User: A histidine on one helix of nucleoside 2-deoxyribosyltransferase from Desulfovibrio sits ringed by the side chains of a designed minibinder.

The target is: MKIYIAASYKHLHAVRLFQQSLEGDLPGVEILDWTKLATPPADLTPAQRREWMDTDLSGEVFRFCEEACGRADLVVYFGQSGQDAGVEIGLARAAGVPVLGVLGPLEAPGLMLHGSVSLWVRDILEAWACIATLVCCIWREDPRPDFCASCVGEKICNMAPAAPGLEI

The starting binder is: SESPAEMIMREVRMAAGEGHGSEEYYSLVVGYARLYILRAIEKGASEEEIRQLREALAEVERLREEARRARQQ

Predicted complex (target, then binder):
Amino acid sequence: MKIYIAASYKHLHAVRLFQQSLEGDLPGVEILDWTKLATPPADLTPAQRREWMDTDLSGEVFRFCEEACGRADLVVYFGQSGQDAGVEIGLARAAGVPVLGVLGPLEAPGLMLHGSVSLWVRDILEAWACIATLVCCIWREDPRPDFCASCVGEKICNMAPAAPGLEI
Amino acid sequence: SESPAEMIMREVRMAAGEGHGSEEYYSLVVGYARLYILRAIEKGASEEEIRQLREALAEVERLREEARRARQQ
Repeated sequence: MKIYIAASYKHLHAVRLFQQSLEGDLPGVEILDWTKLATPPADLTPAQRREWMDTDLSGEVFRFCEEACGRADLVVYFGQSGQDAGVEIGLARAAGVPVLGVLGPLEAPGLMLHGSVSLWVRDILEAWACIATLVCCIWREDPRPDFCASCVGEKICNMAPAAPGLEI
Repeated sequence: SESPAEMIMREVRMAAGEGHGSEEYYSLVVGYARLYILRAIEKGASEEEIRQLREALAEVERLREEARRARQQ
């Protein structure tokens, strides 16, 4: 199962912690990992940041993230994030990729973000439980009922992708 | 060498040093720390490892509250 995490760079260190837990405990999970890619230096002026966006390096990062949103089996959104995460959610939705959203404690999603997310969960624990259910129950056919305690099992199972590559 | 609790606090310190220590960020880490505690218990980790994870959770909860209060000022 290919997973991409759509989140602001301000959440970089939370994304790394979550990806490590998925890879450590859920066999068959592949992380499409943007956190290993280049980021603009933190001390750039707005004009310098715009210049960085025209570089070959930033273009490579963009193409990776764009492709990942379309070829992932699941996109996970960490709220609250910024406009770039919203674009990524839109790309995933347009490609028919389900989106699991972790609602930020102060987040009031607008119409487009709210409607583009397939399932909202309250925290990382619920998100992990949903992913574990998908990996164990649907993709591996090895049910783990204890992982469903904090998940809306029917909703998460019904949003699971019927990926053409898995129907071989 | 690096314990799960040490890893959590290293990532938290890096985020804070980069100016990303927000209530939103710490809320994500609280959820992760709770997950790590539950998994450590399930896997039969040592009482010392679980205690260190609970200490990390408590520290991140304090940082979250500090960030919440700073935002209200």

How do they fit together?

Expert: That histidine is the target's His13, which meets mainly the binder's first helix. The second helix runs across the target's Ala14, Leu17, Phe18, Ile124 and Trp128 toward Asp25. Every structure and effect on binding here is a model's plausible estimate, not a measurement. Each step mutates the baseline, the best binder so far.

User: What happens with phenylalanine in place of the binder's His20, a loop residue resting on the target's Lys10?

Expert: Predicted affinity rises, and this becomes the baseline. Phe20 keeps Lys10 and also reaches the target's Tyr9, although that contact need not be the cause of the gain.

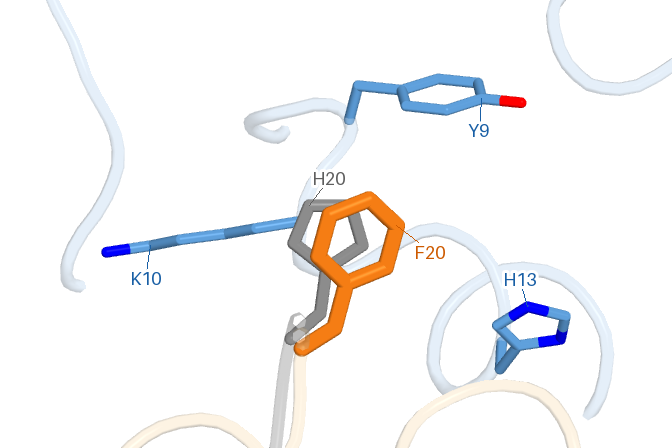
Phenylalanine (orange) in place of His20 (gray), with the target's Tyr9, Lys10 and His13 in blue. Only one of the repeated predictions is pictured each time, with dashes for its possible hydrogen bonds; a bond that most other predictions lack is treated as absent in the text.

User: And histidine in place of Lys43, which forms a salt bridge from the second helix to the target's Asp25?

Expert: Predicted affinity hardly moves, so Lys43 stays. The shorter, mostly neutral histidine makes no lasting contact, suggesting that this bridge is dispensable.

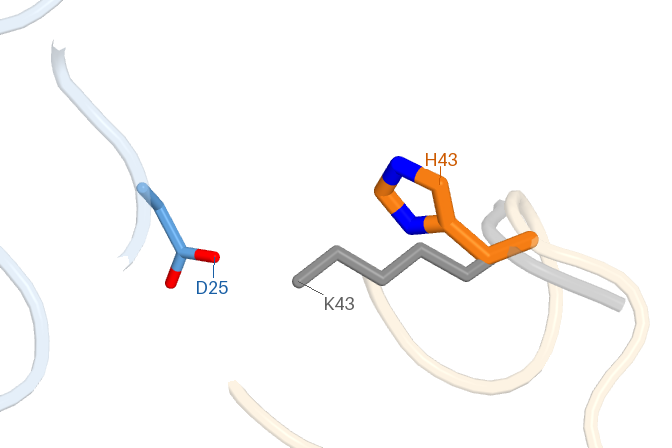
Histidine in place of Lys43, with the target's Asp25.

User: Next come phenylalanine in place of Tyr25, which lies against the target's His13 and Ala14, and glutamate in place of both Arg54 and Ala58, off the interface on the third helix.

Expert: The design ranks far better, and all three mutations are carried forward. Phe25 adds the target's His11 to its neighbors, while neither glutamate touches the target. Shedding the hydroxyl may ease packing, or the added negative charge may matter; this step cannot separate them.

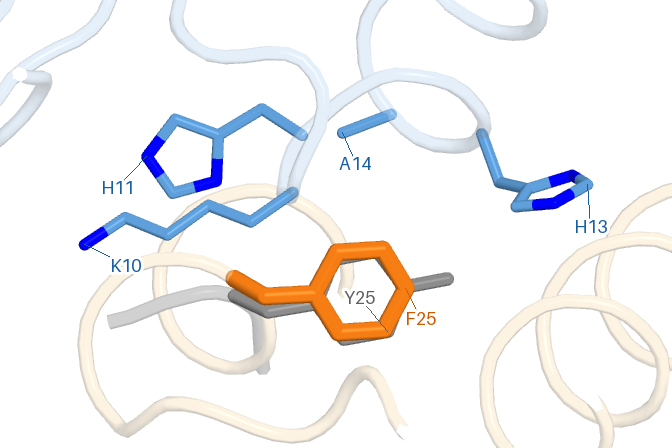
Phenylalanine in place of Tyr25, with the target's Lys10, His11, His13 and Ala14.

User: What about isoleucine in place of Tyr32? That second-helix tyrosine touches the target's Leu17, Phe18 and Ser21, and hydrogen-bonds to Leu17's backbone.

Expert: Predicted affinity is much higher, giving a new baseline. Ile32 nestles among the target's Ala14, Leu17, Phe18 and Ile124. The binder's Tyr36 takes over the backbone hydrogen bond, and its Leu35 reaches Phe18. A compact, branched side chain probably fits this hydrophobic patch better and lets its neighbors settle.

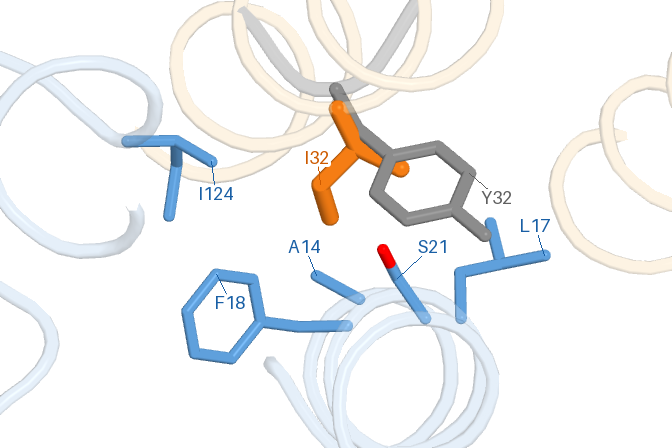
Isoleucine in place of Tyr32, with the target's Ala14, Leu17, Phe18, Ser21 and Ile124.

User: Now take phenylalanine in place of Glu11, aspartate in place of Leu28 and histidine in place of Arg71. Glu11 hydrogen-bonds to the target's His13 and touches Arg16 and Leu17; Leu28 contacts its His11, Ala14, Phe78 and Ile124; Arg71 has no steady partner.

Expert: This version is less likely to bind, by the model, and is dropped. Phe11 keeps the packing without the hydrogen bond, and His71 touches nothing. Asp28 hydrogen-bonds to the target's His11 but loses Phe78 and Ile124, while the binder's Ile32 loses Phe18 and Ile124. Charge in a greasy pocket is the likeliest cause, though it isn't isolated.

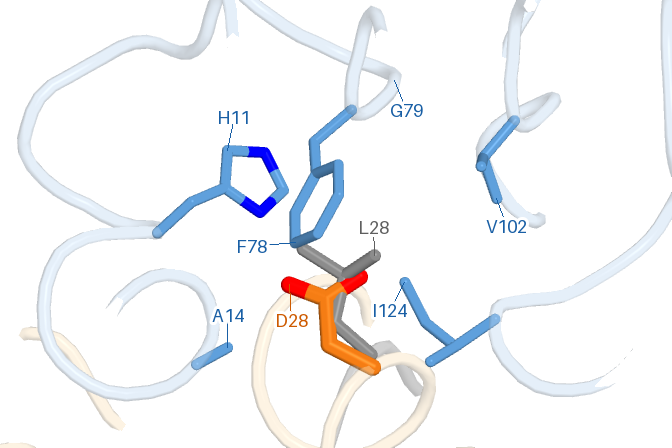
Aspartate in place of Leu28, with the target's His11, Ala14, Phe78 and Ile124 among its surroundings.

User: What of leucine in place of Ala15, lysine in place of Glu23 and phenylalanine in place of Leu35? Ala15 meets the target's His13, Glu23 grazes its Pro105, and Leu35 lies on its Phe18, Ile124, Leu125 and Trp128.

Expert: The design ranks far worse and is discarded. The model cannot place the binder with confidence, so there are no contacts to show which mutation is responsible.

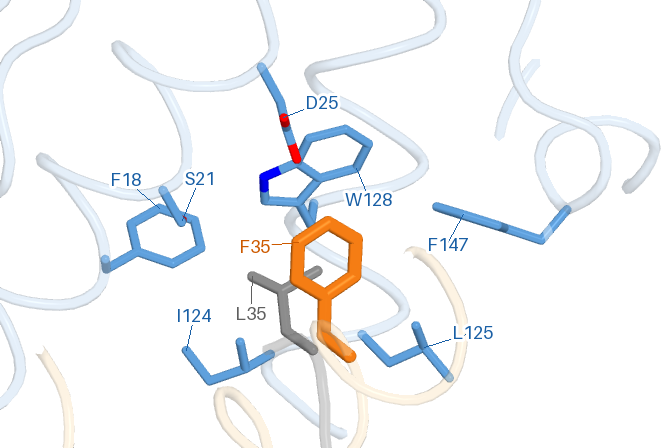
Phenylalanine in place of Leu35, near the target's Phe18, Ile124, Leu125 and Trp128.

User: Suppose we put lysine in place of Ala15, tyrosine in place of Phe20 and valine in place of Ile32, at the contacts with the target's His13, its Tyr9 and Lys10, and the Phe18 patch respectively.

Expert: Predicted affinity is about the same, and the baseline stands. Lys15 hydrogen-bonds to the backbone of the target's Lys10, Tyr20 loses steady contact, and Val32 holds the patch except for Ala14. Valine seems to preserve the branched hydrophobic fit, though gains and losses could be canceling.

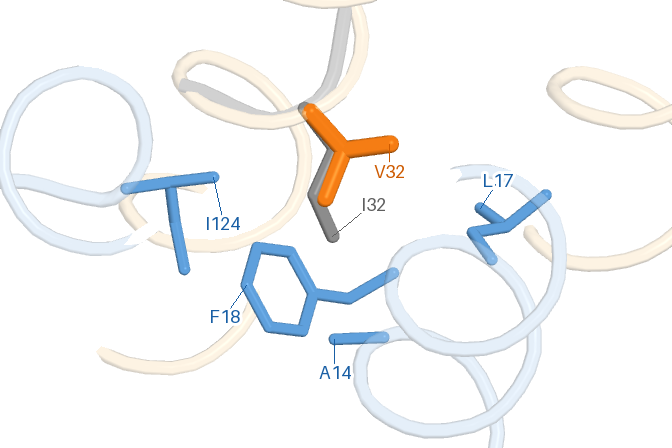
Valine in place of Ile32, with the target's Ala14, Leu17, Phe18 and Ile124.

User: How about just aspartate in place of Phe20, beside the target's Tyr9 and Lys10?

Expert: It ranks level with the baseline, which is retained. Asp20 touches only Lys10, so neither a ring nor the Tyr9 contact appears necessary. The contacts leave phenylalanine's earlier advantage over histidine unexplained.

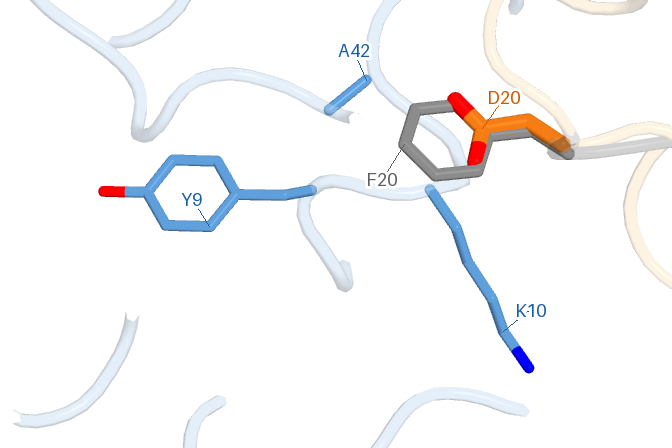
Aspartate in place of Phe20, with the target's Tyr9, Lys10 and Ala42.

User: And glutamine in place of Glu11, on the first helix against the target's His13, Arg16 and Leu17?

Expert: No real change in affinity is expected, so Glu11 remains. The amide still hydrogen-bonds to His13 and touches Leu17 but leaves Arg16. The negative charge seems optional.

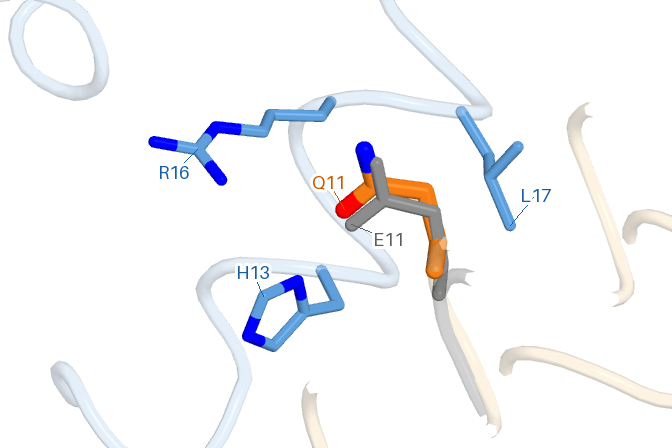
Glutamine in place of Glu11, with the target's His13, Arg16 and Leu17.

User: Next are leucine in place of Met7, which touches the target's Leu17 and Gln20, and tyrosine in place of both Phe20, by its Tyr9 and Lys10, and Leu35, on its hydrophobic patch.

Expert: The design is about as likely to bind, by the model, and is not adopted. Leu7 keeps methionine's partners, and Tyr20 keeps Lys10. Tyr35 stays on the target's Leu125 and Trp128 but trades Phe18 and Ile124 for Ser21 and a hydrogen bond to Asp25, while the binder's Tyr36 lets go of Leu17. Evidently a ring can fit at position 35.

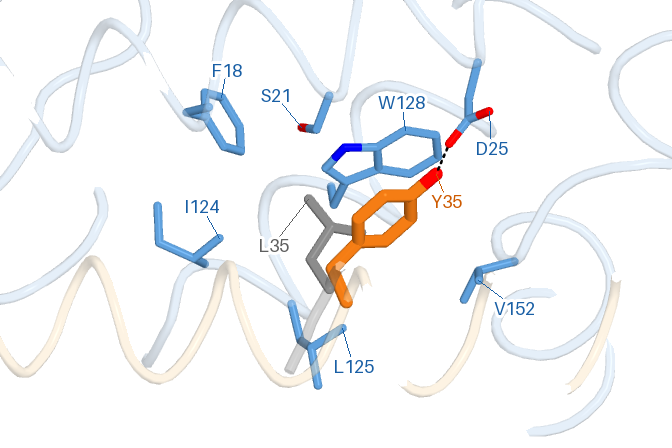
Tyrosine in place of Leu35, near the target's Phe18, Ser21, Asp25, Leu125 and Trp128.

User: What does leucine in place of Lys43, the salt-bridge partner of the target's Asp25, do?

Expert: Predicted affinity holds steady, as does the baseline. Leu43 only brushes Asp25. Perhaps the binder's Arg39, which also pairs with that aspartate, is enough.

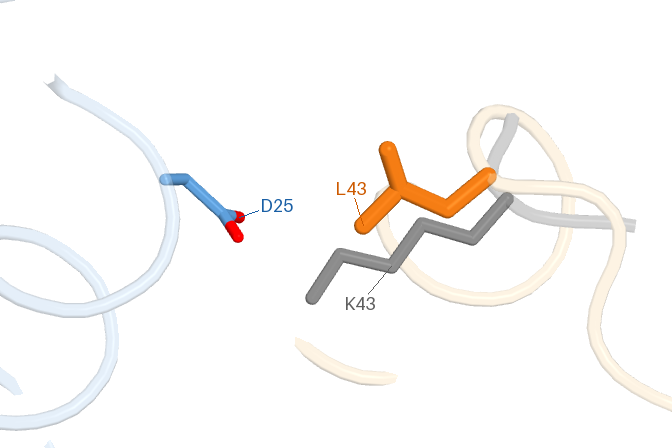
Leucine in place of Lys43, with the target's Asp25.

User: And valine in place of Arg71, late in the third helix and without a steady target contact?

Expert: The ranking is essentially unchanged, so arginine stays. Valine makes no contact either, which probably explains the indifference.

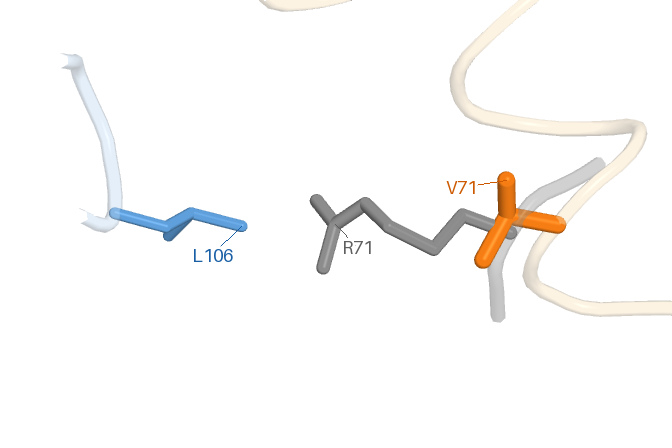
Valine in place of Arg71, with the target's Leu106.

User: Consider histidine in place of Met14, glutamine in place of Phe20 and phenylalanine in place of Leu38. Met14 rests on the target's His13, Phe20 on its Tyr9 and Lys10, and Leu38 skims its Leu125.

Expert: Together they leave predicted affinity where it is, and none is kept. His14 still meets His13, Gln20 retains Lys10, and Phe38 leans more firmly on Leu125. These look like tolerant edge positions.

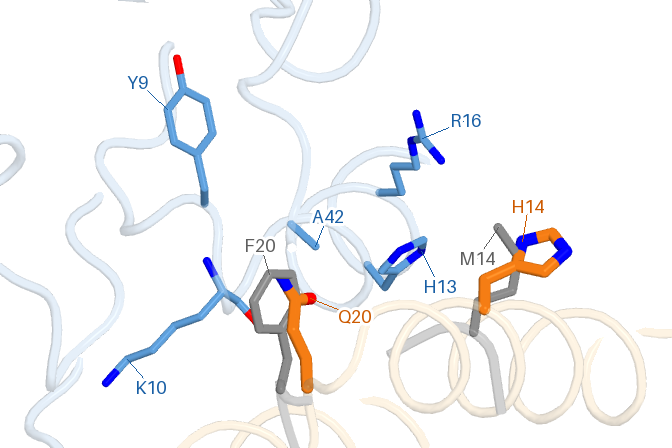
Glutamine in place of Phe20 and histidine in place of Met14, near the target's Tyr9, Lys10, His13 and Arg16.

User: What about arginine in place of Gln72, near the binder's C-terminus and clear of the target?

Expert: It ranks no differently and is set aside. The arginine finds no partner, so its charge presumably has little to act on.

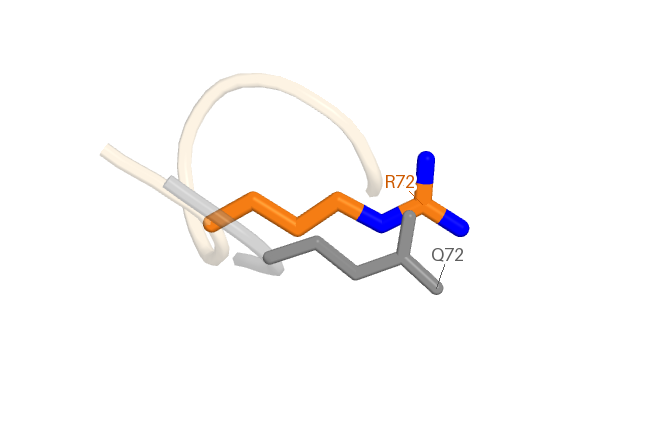
Arginine in place of Gln72, with no target residue close enough to draw.

User: Then come proline in place of Ala15, beside the target's His13; serine in place of Leu28, in the pocket by its Phe78 and Ile124; and leucine in place of the unengaged Arg71.

Expert: Predicted affinity falls sharply, and the baseline is kept. Pro15 loses His13, and Leu71 touches nothing. Ser28 hydrogen-bonds to the target's His11 but abandons the hydrophobic contacts, much as aspartate does. An underfilled pocket and a proline-distorted first helix could both contribute.

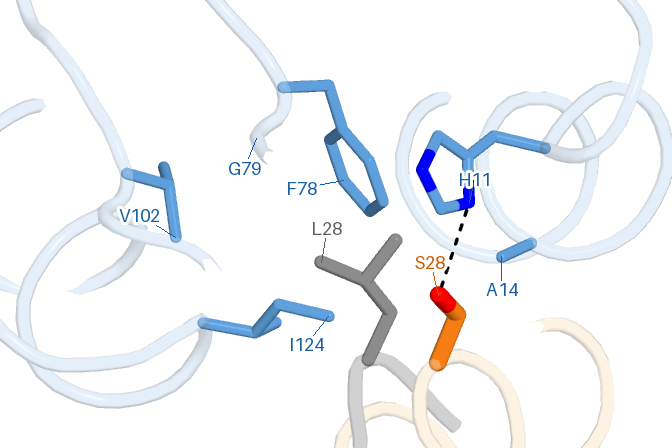
Serine in place of Leu28, with the target's His11, Ala14, Phe78 and Ile124 among its surroundings.

User: And serine in place of Arg34, which just reaches the target's Leu125 from the second helix?

Expert: Affinity is expected to stay much the same, so Arg34 remains. Serine has the same glancing contact, suggesting that the long side chain adds little.

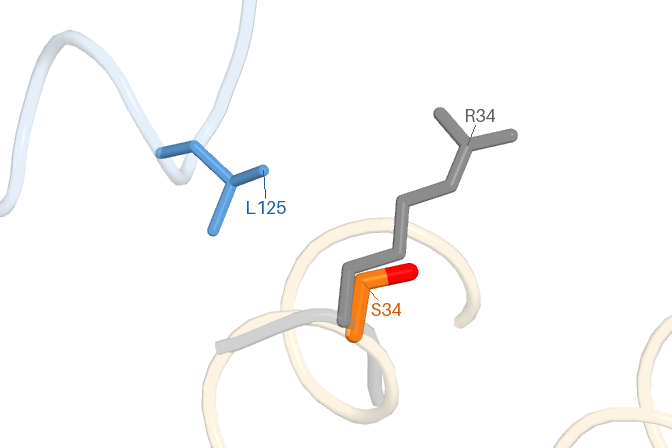
Serine in place of Arg34, with the target's Leu125.

User: What about alanine in place of Glu11, with its hydrogen bond to the target's His13 and its packing on Arg16 and Leu17?

Expert: The two designs rank about equally, and the baseline holds. Ala11 touches only Leu17, and the binder's Ala15 slips off His13. Even the hydrogen bond appears expendable.

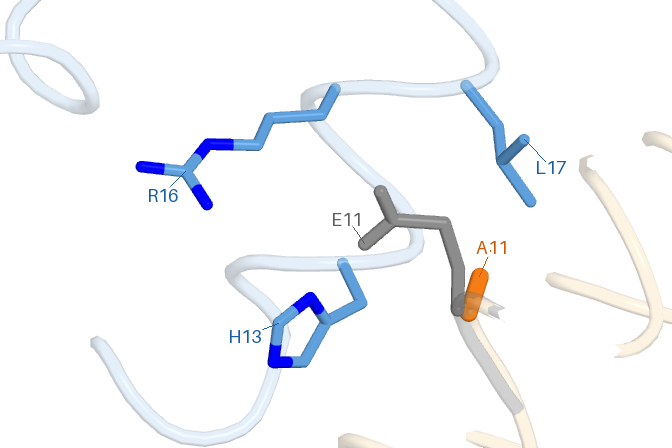
Alanine in place of Glu11, with the target's His13, Arg16 and Leu17.

User: Which design is best overall?

Expert: The one carrying Phe20, Phe25, Ile32, Glu54 and Glu58. It ranks far better than the start, and its interface is predicted with confidence.

Its sequence is: SESPAEMIMREVRMAAGEGFGSEEFYSLVVGIARLYILRAIEKGASEEEIRQLEEALEEVERLREEARRARQQ

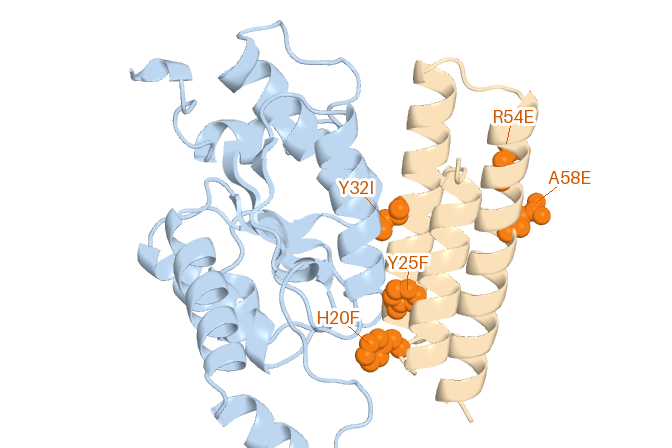
The final complex, with the target pale blue, the binder pale orange and the mutated side chains as orange spheres.

User: So what does this target want from a binder?

Expert: The predictions favor a hydrophobic stripe along the binder's second helix. The clearest preference is a compact, branched side chain at position 32, isoleucine or possibly valine rather than tyrosine, against the target's Leu17, Phe18 and Ile124. Around it, the best design sets Leu28 against the target's Phe78, Leu35 against its Trp128, and Phe25 by its His11 and His13, though Phe25's benefit is inseparable from that of the two distant glutamates. The binder's Tyr36 and Arg39 supply polar links to the target's Leu17 backbone and Asp25.

Binder positions 11, 34, 43, 71 and 72 appear permissive, and position 20 accepts several residues, with phenylalanine favored over histidine. The predictions caution against small polar or charged residues at 28, proline at 15, and the combination of Leu15, Lys23 and Phe35, although each warning comes from mutations made together.